Mutational analysis of a nanobody designed against a DUF3224 domain-containing protein

The target is a DUF3224 domain-containing protein from Hyphomicrobiales.

Target sequence: MAAAKSVAHTTTQSKVEVAKYLREVLDHVSDSTMTVVETRLEENFSGGLVGKGIATHLRIERSDGTGMLTCYERITGTLDGRAGSFLLQASGFTDRHHAVHGSWEILEGSATGDLAGLRGYAAFAAMPDKSAKTGWSADTTLTYWFDQ

Starting nanobody, numbered sequentially along the chain: QVQLVETGGGLVQPGGSLRLSCTASGFTFSNYAMNWVRQAPGKGLEWLSGISGSGGSIYYADSVKGRFTISRDNAKNTLYLQMNSLQPDDTAVYFCAKDYSGDEPYPGFFFGMIWGQGTQVTVSS

Here is the predicted structure of the unmutated complex.
Amino acid sequence: MAAAKSVAHTTTQSKVEVAKYLREVLDHVSDSTMTVVETRLEENFSGGLVGKGIATHLRIERSDGTGMLTCYERITGTLDGRAGSFLLQASGFTDRHHAVHGSWEILEGSATGDLAGLRGYAAFAAMPDKSAKTGWSADTTLTYWFDQ
Amino acid sequence: QVQLVETGGGLVQPGGSLRLSCTASGFTFSNYAMNWVRQAPGKGLEWLSGISGSGGSIYYADSVKGRFTISRDNAKNTLYLQMNSLQPDDTAVYFCAKDYSGDEPYPGFFFGMIWGQGTQVTVSS
Repeated sequence: MAAAKSVAHTTTQSKVEVAKYLREVLDHVSDSTMTVVETRLEENFSGGLVGKGIATHLRIERSDGTGMLTCYERITGTLDGRAGSFLLQASGFTDRHHAVHGSWEILEGSATGDLAGLRGYAAFAAMPDKSAKTGWSADTTLTYWFDQ
Repeated sequence: QVQLVETGGGLVQPGGSLRLSCTASGFTFSNYAMNWVRQAPGKGLEWLSGISGSGGSIYYADSVKGRFTISRDNAKNTLYLQMNSLQPDDTAVYFCAKDYSGDEPYPGFFFGMIWGQGTQVTVSS
């Protein structure tokens, strides 16, 4: 109905480091090259987001190195200096070059503290990077606004 | 299609030894770095060791240096891990993992690896 121009959107960038990575095979799809895996991650965010994420992924891994994932994650910390927490829902895929790409959306109504009313969506990527000490780099670009 | 099959796990007494093997197919084995990674019950993945595609570069995590030896036989498409002086906290599922690079292993890039099904190692008296 009304134009959305009255809500300013802010874009910020964050780096993501994995601090803990649990992997549990849920199903070996016999006669297939697919494995269903649950992964649980603890992630550290720096940049626009600063804090800790607790993520649960459901992943499909294929024997050619490609795959897909869905995820819920709770992030606790600060967003551009505002303290609180929120939940997100993500989906993504691993391409033939072993890069992971995807997007996530902040679940409406999930934000707490100074983040109350937070809305947003993000793109994320984790890429092989021979120049990095860990062999990869991971980034997220979040566009957000506040209801009310 | 890449396939990795680990064997050689089992039950062993503290101080004992095991040799793990991983047979690879579906790719040119000698072109790729390979890794051993373990996961203890309730713990996150722990990278243990990596070896370049040619076998010319070898790396170990501090926790296993001096006790574990990685090697590969490119003619047999097989990766090995000789594990000595095993202790109860070495109990885990051990995975063979194909790295995306043939030059050097990338130990922190777990989701870029292609995984075998794992073999259980249990160290108990």

All structures, and all gains, losses and neutral effects described here, are computational estimates rather than measurements.

In trial 1, F109Y+F110H in the nanobody's CDR3 ranks far worse than the starting design, which remains the parent sequence (the best design so far). Originally, binder Phe109 lies against target Met127, Pro128 and Trp136, and binder Phe110 against target Tyr21. The variant has no reliable binding pose. A smaller, more polar histidine may cover Tyr21 poorly, although this trial does not separate the two mutations.

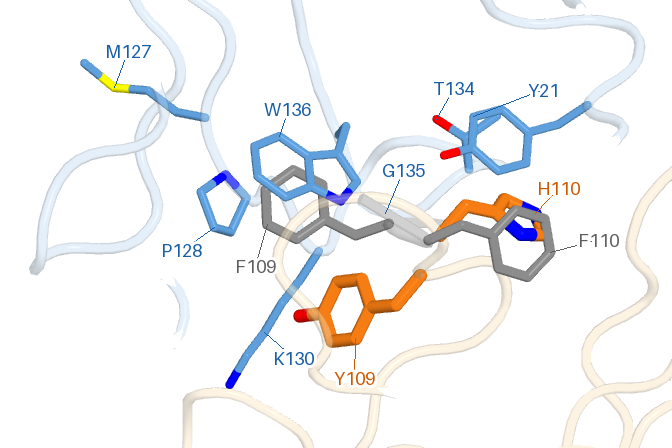
F109Y+F110H, with old side chains in gray, new ones in orange, and target residues including Tyr21, Met127 and Trp136 in blue. Here and below, any dashes link polar atoms that lie close in one sampled model; a bond that most other predictions lack is treated as absent in the text.

Trial 2, D103G+G108A, also in CDR3, decreases predicted affinity and is not retained. Binder position 103 makes no persistent target contact as either residue. Binder Gly108 forms a backbone hydrogen bond to target Trp136, whereas alanine touches target Thr134 instead. The added methyl group may disfavor the loop conformation that allows this bond, though a new glycine at 103 could also loosen the loop.

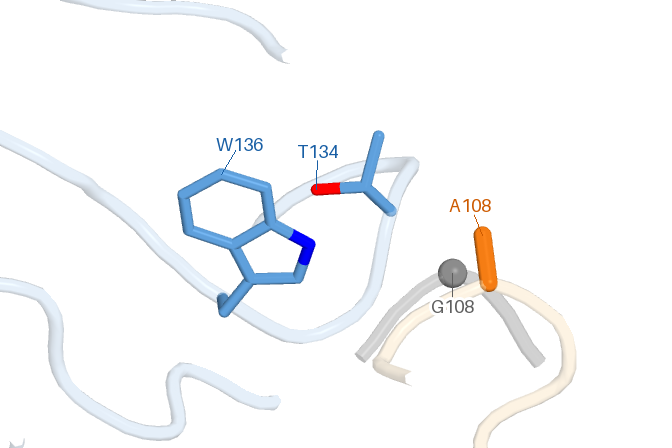
G108A beside target Thr134 and Trp136.

In trial 3, F29I+F109Y ranks better and becomes the parent sequence. Binder position 29, in CDR1, has no steady contact before or after. Binder Tyr109 keeps the phenylalanine's contacts with target Met127, Pro128 and Trp136, and adds packing and hydrogen bonds to the backbone at target His98 and Ala126. Nearby, binder Phe111 loses contact with target Trp136. A hydroxyl that satisfies backbone polar groups while the ring stays packed plausibly explains the gain, but a contribution from F29I cannot be excluded. The result also points to F110H as the likelier liability in trial 1.

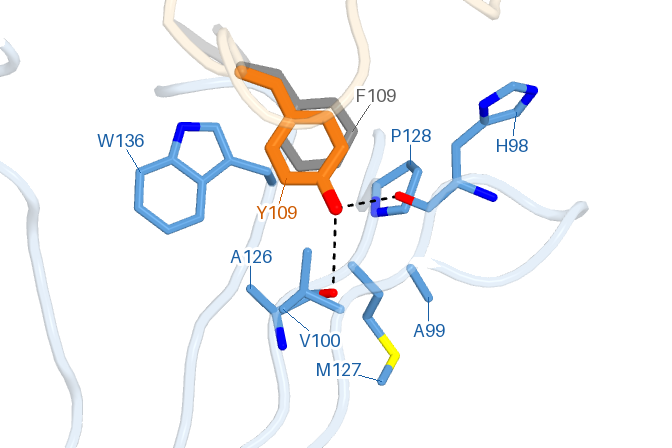
F109Y among target His98, Ala126, Met127, Pro128 and Trp136.

Trial 4, Y109F+F111P, is predicted to be severely damaging. In the parent sequence, binder Phe111 contacts target Tyr21, Leu41, His57, Arg59 and Val100. In the variant the loop exchanges partners: binder Phe109 moves to target Tyr21, while binder Phe110 leaves that residue and joins Pro111 against target Trp136. The tyrosine's hydrogen bonds are gone. Because phenylalanine at 109 causes no such exchange in the starting design, the constrained backbone of proline is the likelier cause.

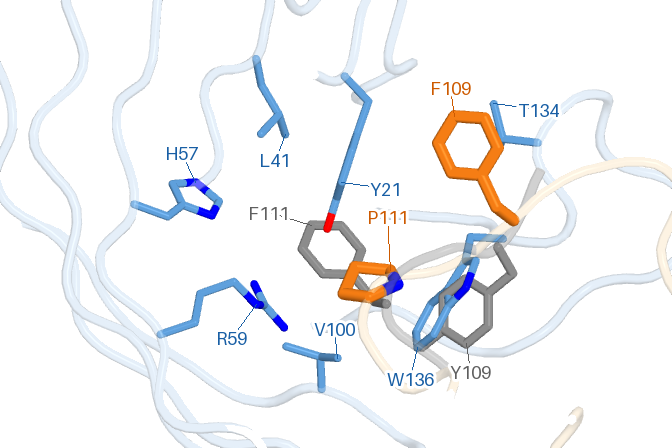
Y109F+F111P with target Tyr21, Leu41, Val100 and Trp136.

In trial 5, Y100A+Y109L ranks lower than the parent sequence. Binder Tyr100, in CDR3, spans target His98 and Pro128, whereas alanine reaches only His98. Binder Leu109 keeps just the contact with target Trp136 and makes neither hydrogen bond. Binder Phe111 also shifts toward target Trp136 and away from Leu41 and His57. Both mutations remove an aromatic ring, and the reduced coverage together with the lost hydrogen bonds probably accounts for the decline.

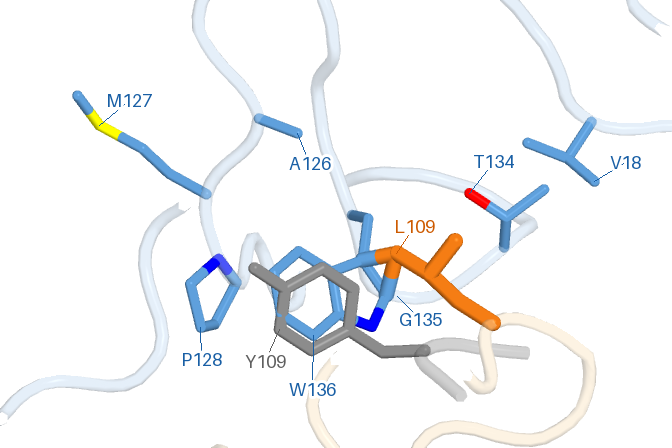
Y109L near target Ala126, Met127, Pro128 and Trp136.

With Y109W+F110Q, in trial 6, predicted affinity decreases sharply. The variant cannot be placed on the target with confidence. Tryptophan is bulkier than binder Tyr109 and lacks its hydroxyl, so it may be unable to engage the backbone of target His98 and Ala126. Glutamine at 110 also removes the ring that rests on target Tyr21. Either change could be responsible.

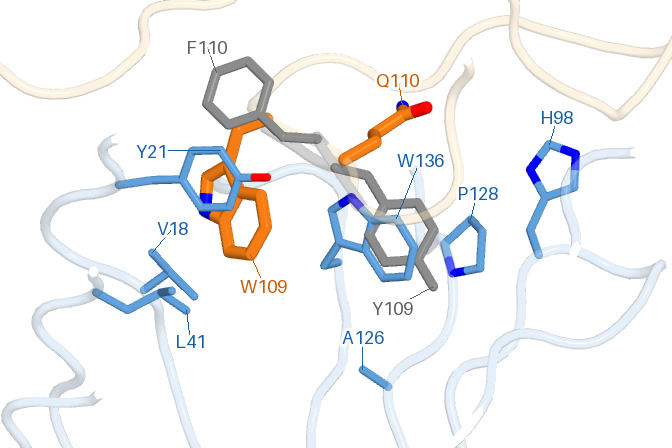
Y109W+F110Q with target Tyr21, His98, Ala126 and Trp136.

Trial 7, Y106L+F111K, ranks far lower and gives no dependable model of the complex. In the parent sequence, the CDR3 residue Tyr106 contacts target Pro128, Lys130 and Gly135, and binder Phe111 occupies a largely hydrophobic patch that includes target Arg59. Lysine could be penalized there both for burying a charge and for approaching the arginine, although the effect of Y106L is not isolated.

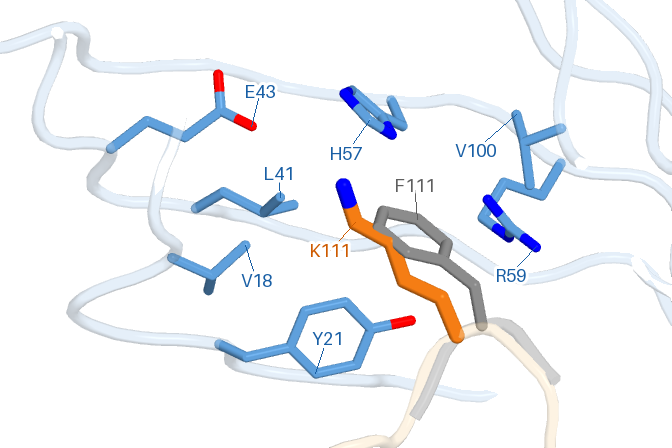
F111K among target Tyr21, Leu41, His57, Arg59 and Val100.

In trial 8, Y100T+Y109R is predicted to be highly damaging, and no convincing pose emerges. The two binder tyrosines normally both lie against target His98 and Pro128. Threonine is much shorter, and arginine is flexible and charged, so the pair probably cannot reproduce this ring packing even though both can form hydrogen bonds.

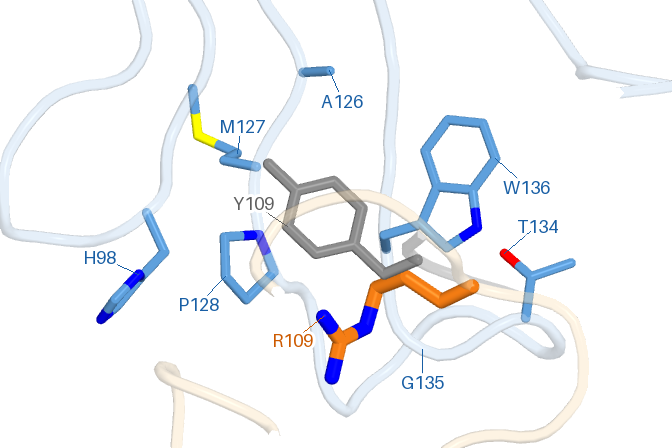
Y109R laid onto the pose of the parent sequence, with target His98, Ala126, Pro128 and Trp136.

Trial 9, Y109L+I114Q, ranks much worse, with no well-defined binding mode. Ile114, near the end of CDR3, lies against target Gly65 in the parent sequence. Since the Y109L variant in trial 5 still has a pose, a polar glutamine at 114 may add a penalty of its own to the loss of the tyrosine, although the two trials also differ at binder position 100.

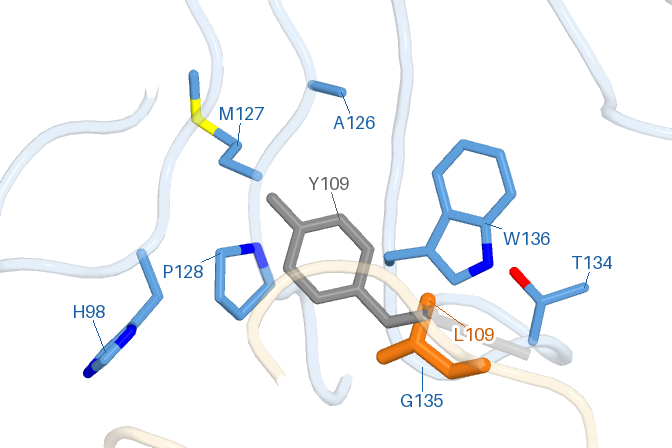
Y109L superimposed on the pose of the parent sequence, near target His98, Ala126, Met127 and Trp136.

In trial 10, G108Y+Y109T greatly decreases predicted affinity and leaves the pose unresolved. Threonine is probably too short to reach the target backbone at His98 and Ala126 as binder Tyr109 does. Moving the tyrosine to 108 does not compensate, and it replaces a glycine whose conformational freedom may matter, as trial 2 also suggests.

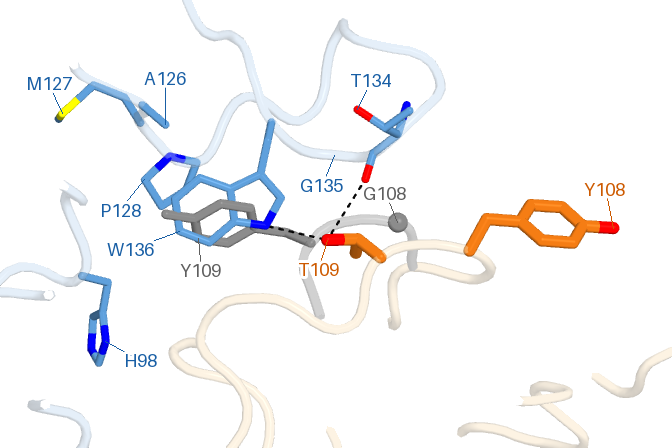
G108Y+Y109T with target His98, Ala126, Thr134 and Trp136.

In trial 11, Y106T+F110W is predicted to be advantageous, and both mutations join F29I+F109Y in the parent sequence. Binder Thr106 gives up the tyrosine's contacts with target Pro128, Lys130 and Gly135, while binder Trp110 stays on target Tyr21. Binder Phe111 gains target Val18 and loses His57, and binder Tyr109 stops packing against target His98 but keeps both hydrogen bonds. The larger indole ring may cover Tyr21 more effectively, although neither mutation is tested alone. The contacts of binder position 106 appear dispensable in this context.

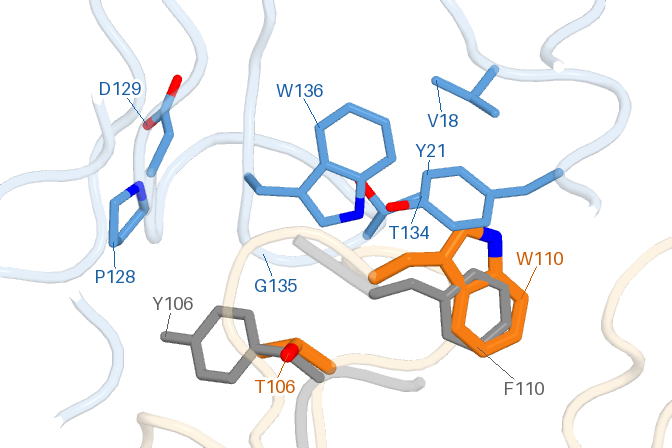
Y106T+F110W with target Val18, Tyr21, Pro128 and Gly135.

Trial 12, Y109F+W110I, ranks far worse than the new parent sequence and yields no trustworthy pose. It removes both the hydroxyl directed at target His98 and Ala126 and the aromatic ring on target Tyr21. The starting design accommodates Phe109, so the size of the drop suggests that a branched aliphatic side chain is a poor substitute at 110, at least in this combination.

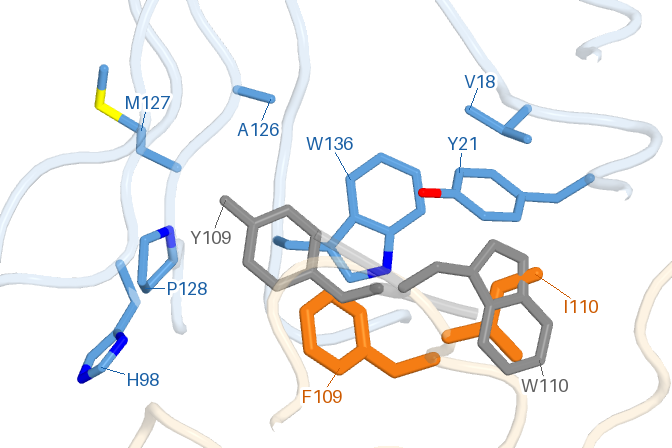
Y109F+W110I laid onto the pose of the parent sequence, with target Tyr21, His98, Ala126 and Trp136.

In trial 13, F111Q+I114V is predicted to be tolerated, ranking about level with the parent sequence, which is kept. Binder Phe111 contacts target Val18, Tyr21 and Val100, whereas glutamine turns to target Trp136. Binder Ile114 contacts target Asp64 and Gly65, whereas valine meets target Ser63. The new contacts may offset the old, but they do not fully explain why losing the ring costs so little.

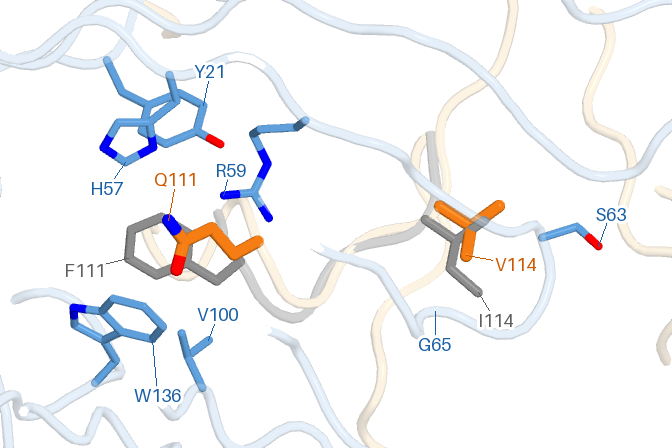
F111Q+I114V with target Tyr21, Ser63, Gly65, Val100 and Trp136.

Trial 14, Y100L+I114D, is predicted to be strongly damaging, and the complex cannot be modelled reliably. Leucine replaces the binder ring that spans target His98 and Pro128. Aspartate at 114 would bring a negative charge close to target Asp64, so repulsion may compound any loss of packing.

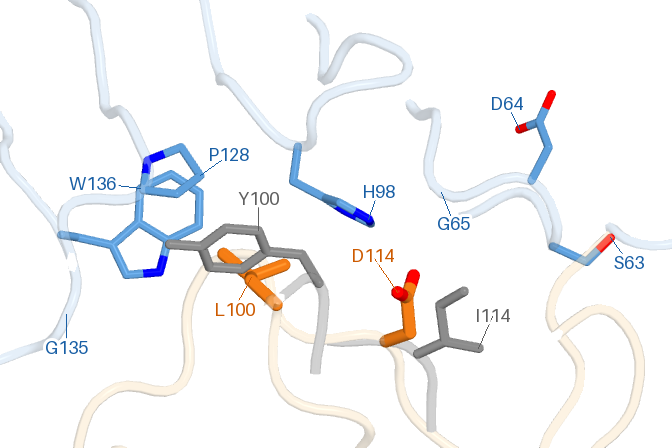
Y100L+I114D with target Asp64, Gly65, His98 and Pro128.

In trial 15, Y100L+I114R ranks far lower than the parent sequence. Binder Arg114 forms a salt bridge with target Glu61 in place of the isoleucine's packing on Asp64 and Gly65. Binder Leu100 retains target His98 but loses Pro128, and binder Phe111 loses target Val18. The salt bridge apparently does not repay these losses. Because trials 14 and 15 share Y100L, they do not establish whether the leucine or a charge at 114 does more harm.

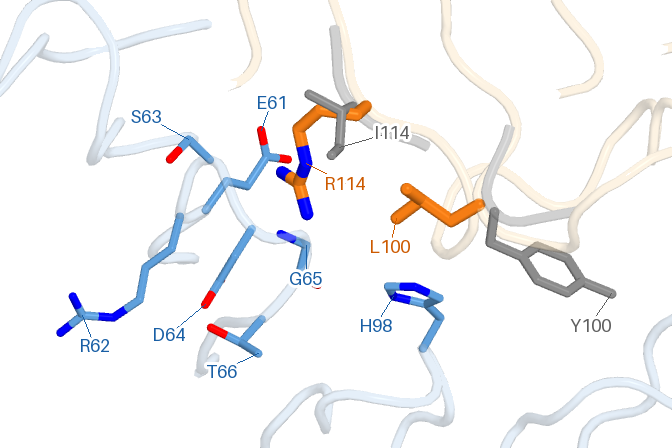
Y100L+I114R with target Glu61, Asp64, Gly65 and His98.

The best design overall is that of trial 11, carrying F29I+Y106T+F109Y+F110W. It ranks far better than the starting nanobody, and its interface is predicted with moderate confidence.

Final nanobody sequence: QVQLVETGGGLVQPGGSLRLSCTASGFTISNYAMNWVRQAPGKGLEWLSGISGSGGSIYYADSVKGRFTISRDNAKNTLYLQMNSLQPDDTAVYFCAKDYSGDEPTPGYWFGMIWGQGTQVTVSS

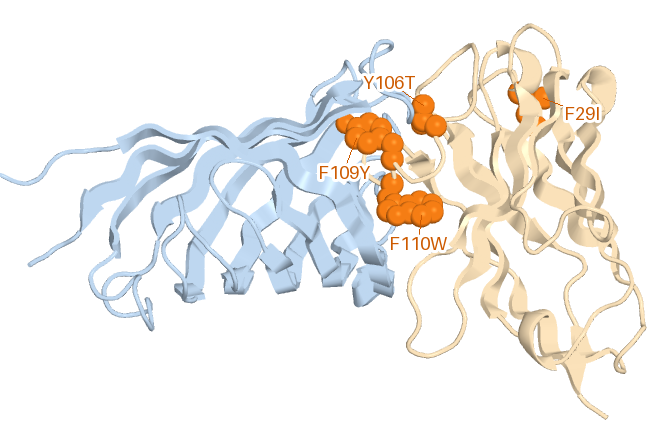
The final complex, with the target in pale blue, the binder in pale orange and the side chains that differ from the start as orange spheres.

Against this target, the predictions favor an aromatic CDR3 centered on binder positions 109 and 110. Tyrosine is preferred at 109, where it packs against target Ala126, Met127 and Trp136 and hydrogen bonds to the backbone of His98 and Ala126. Position 110 favors a large hydrophobic ring on target Tyr21, with tryptophan in the best design. Binder Tyr100, against target His98 and Pro128, and binder Gly108 appear worth keeping. The unmutated framework also takes part: binder Gln39 and Trp115 engage target Arg23, binder Leu45 pairs its backbone with target Tyr21, and binder Gln1 touches target Thr33.

The predictions allow more latitude at binder position 106, which needs no target contact, and at 111 and 114, where glutamine with valine ranks about as well as phenylalanine with isoleucine. They disfavor variants with proline or lysine at 111, polar or charged residues at 114, histidine, glutamine or isoleucine at 110, or a replacement for either Tyr100 or Tyr109. Because the mutations are all tested in pairs, each of these single-position preferences remains an inference.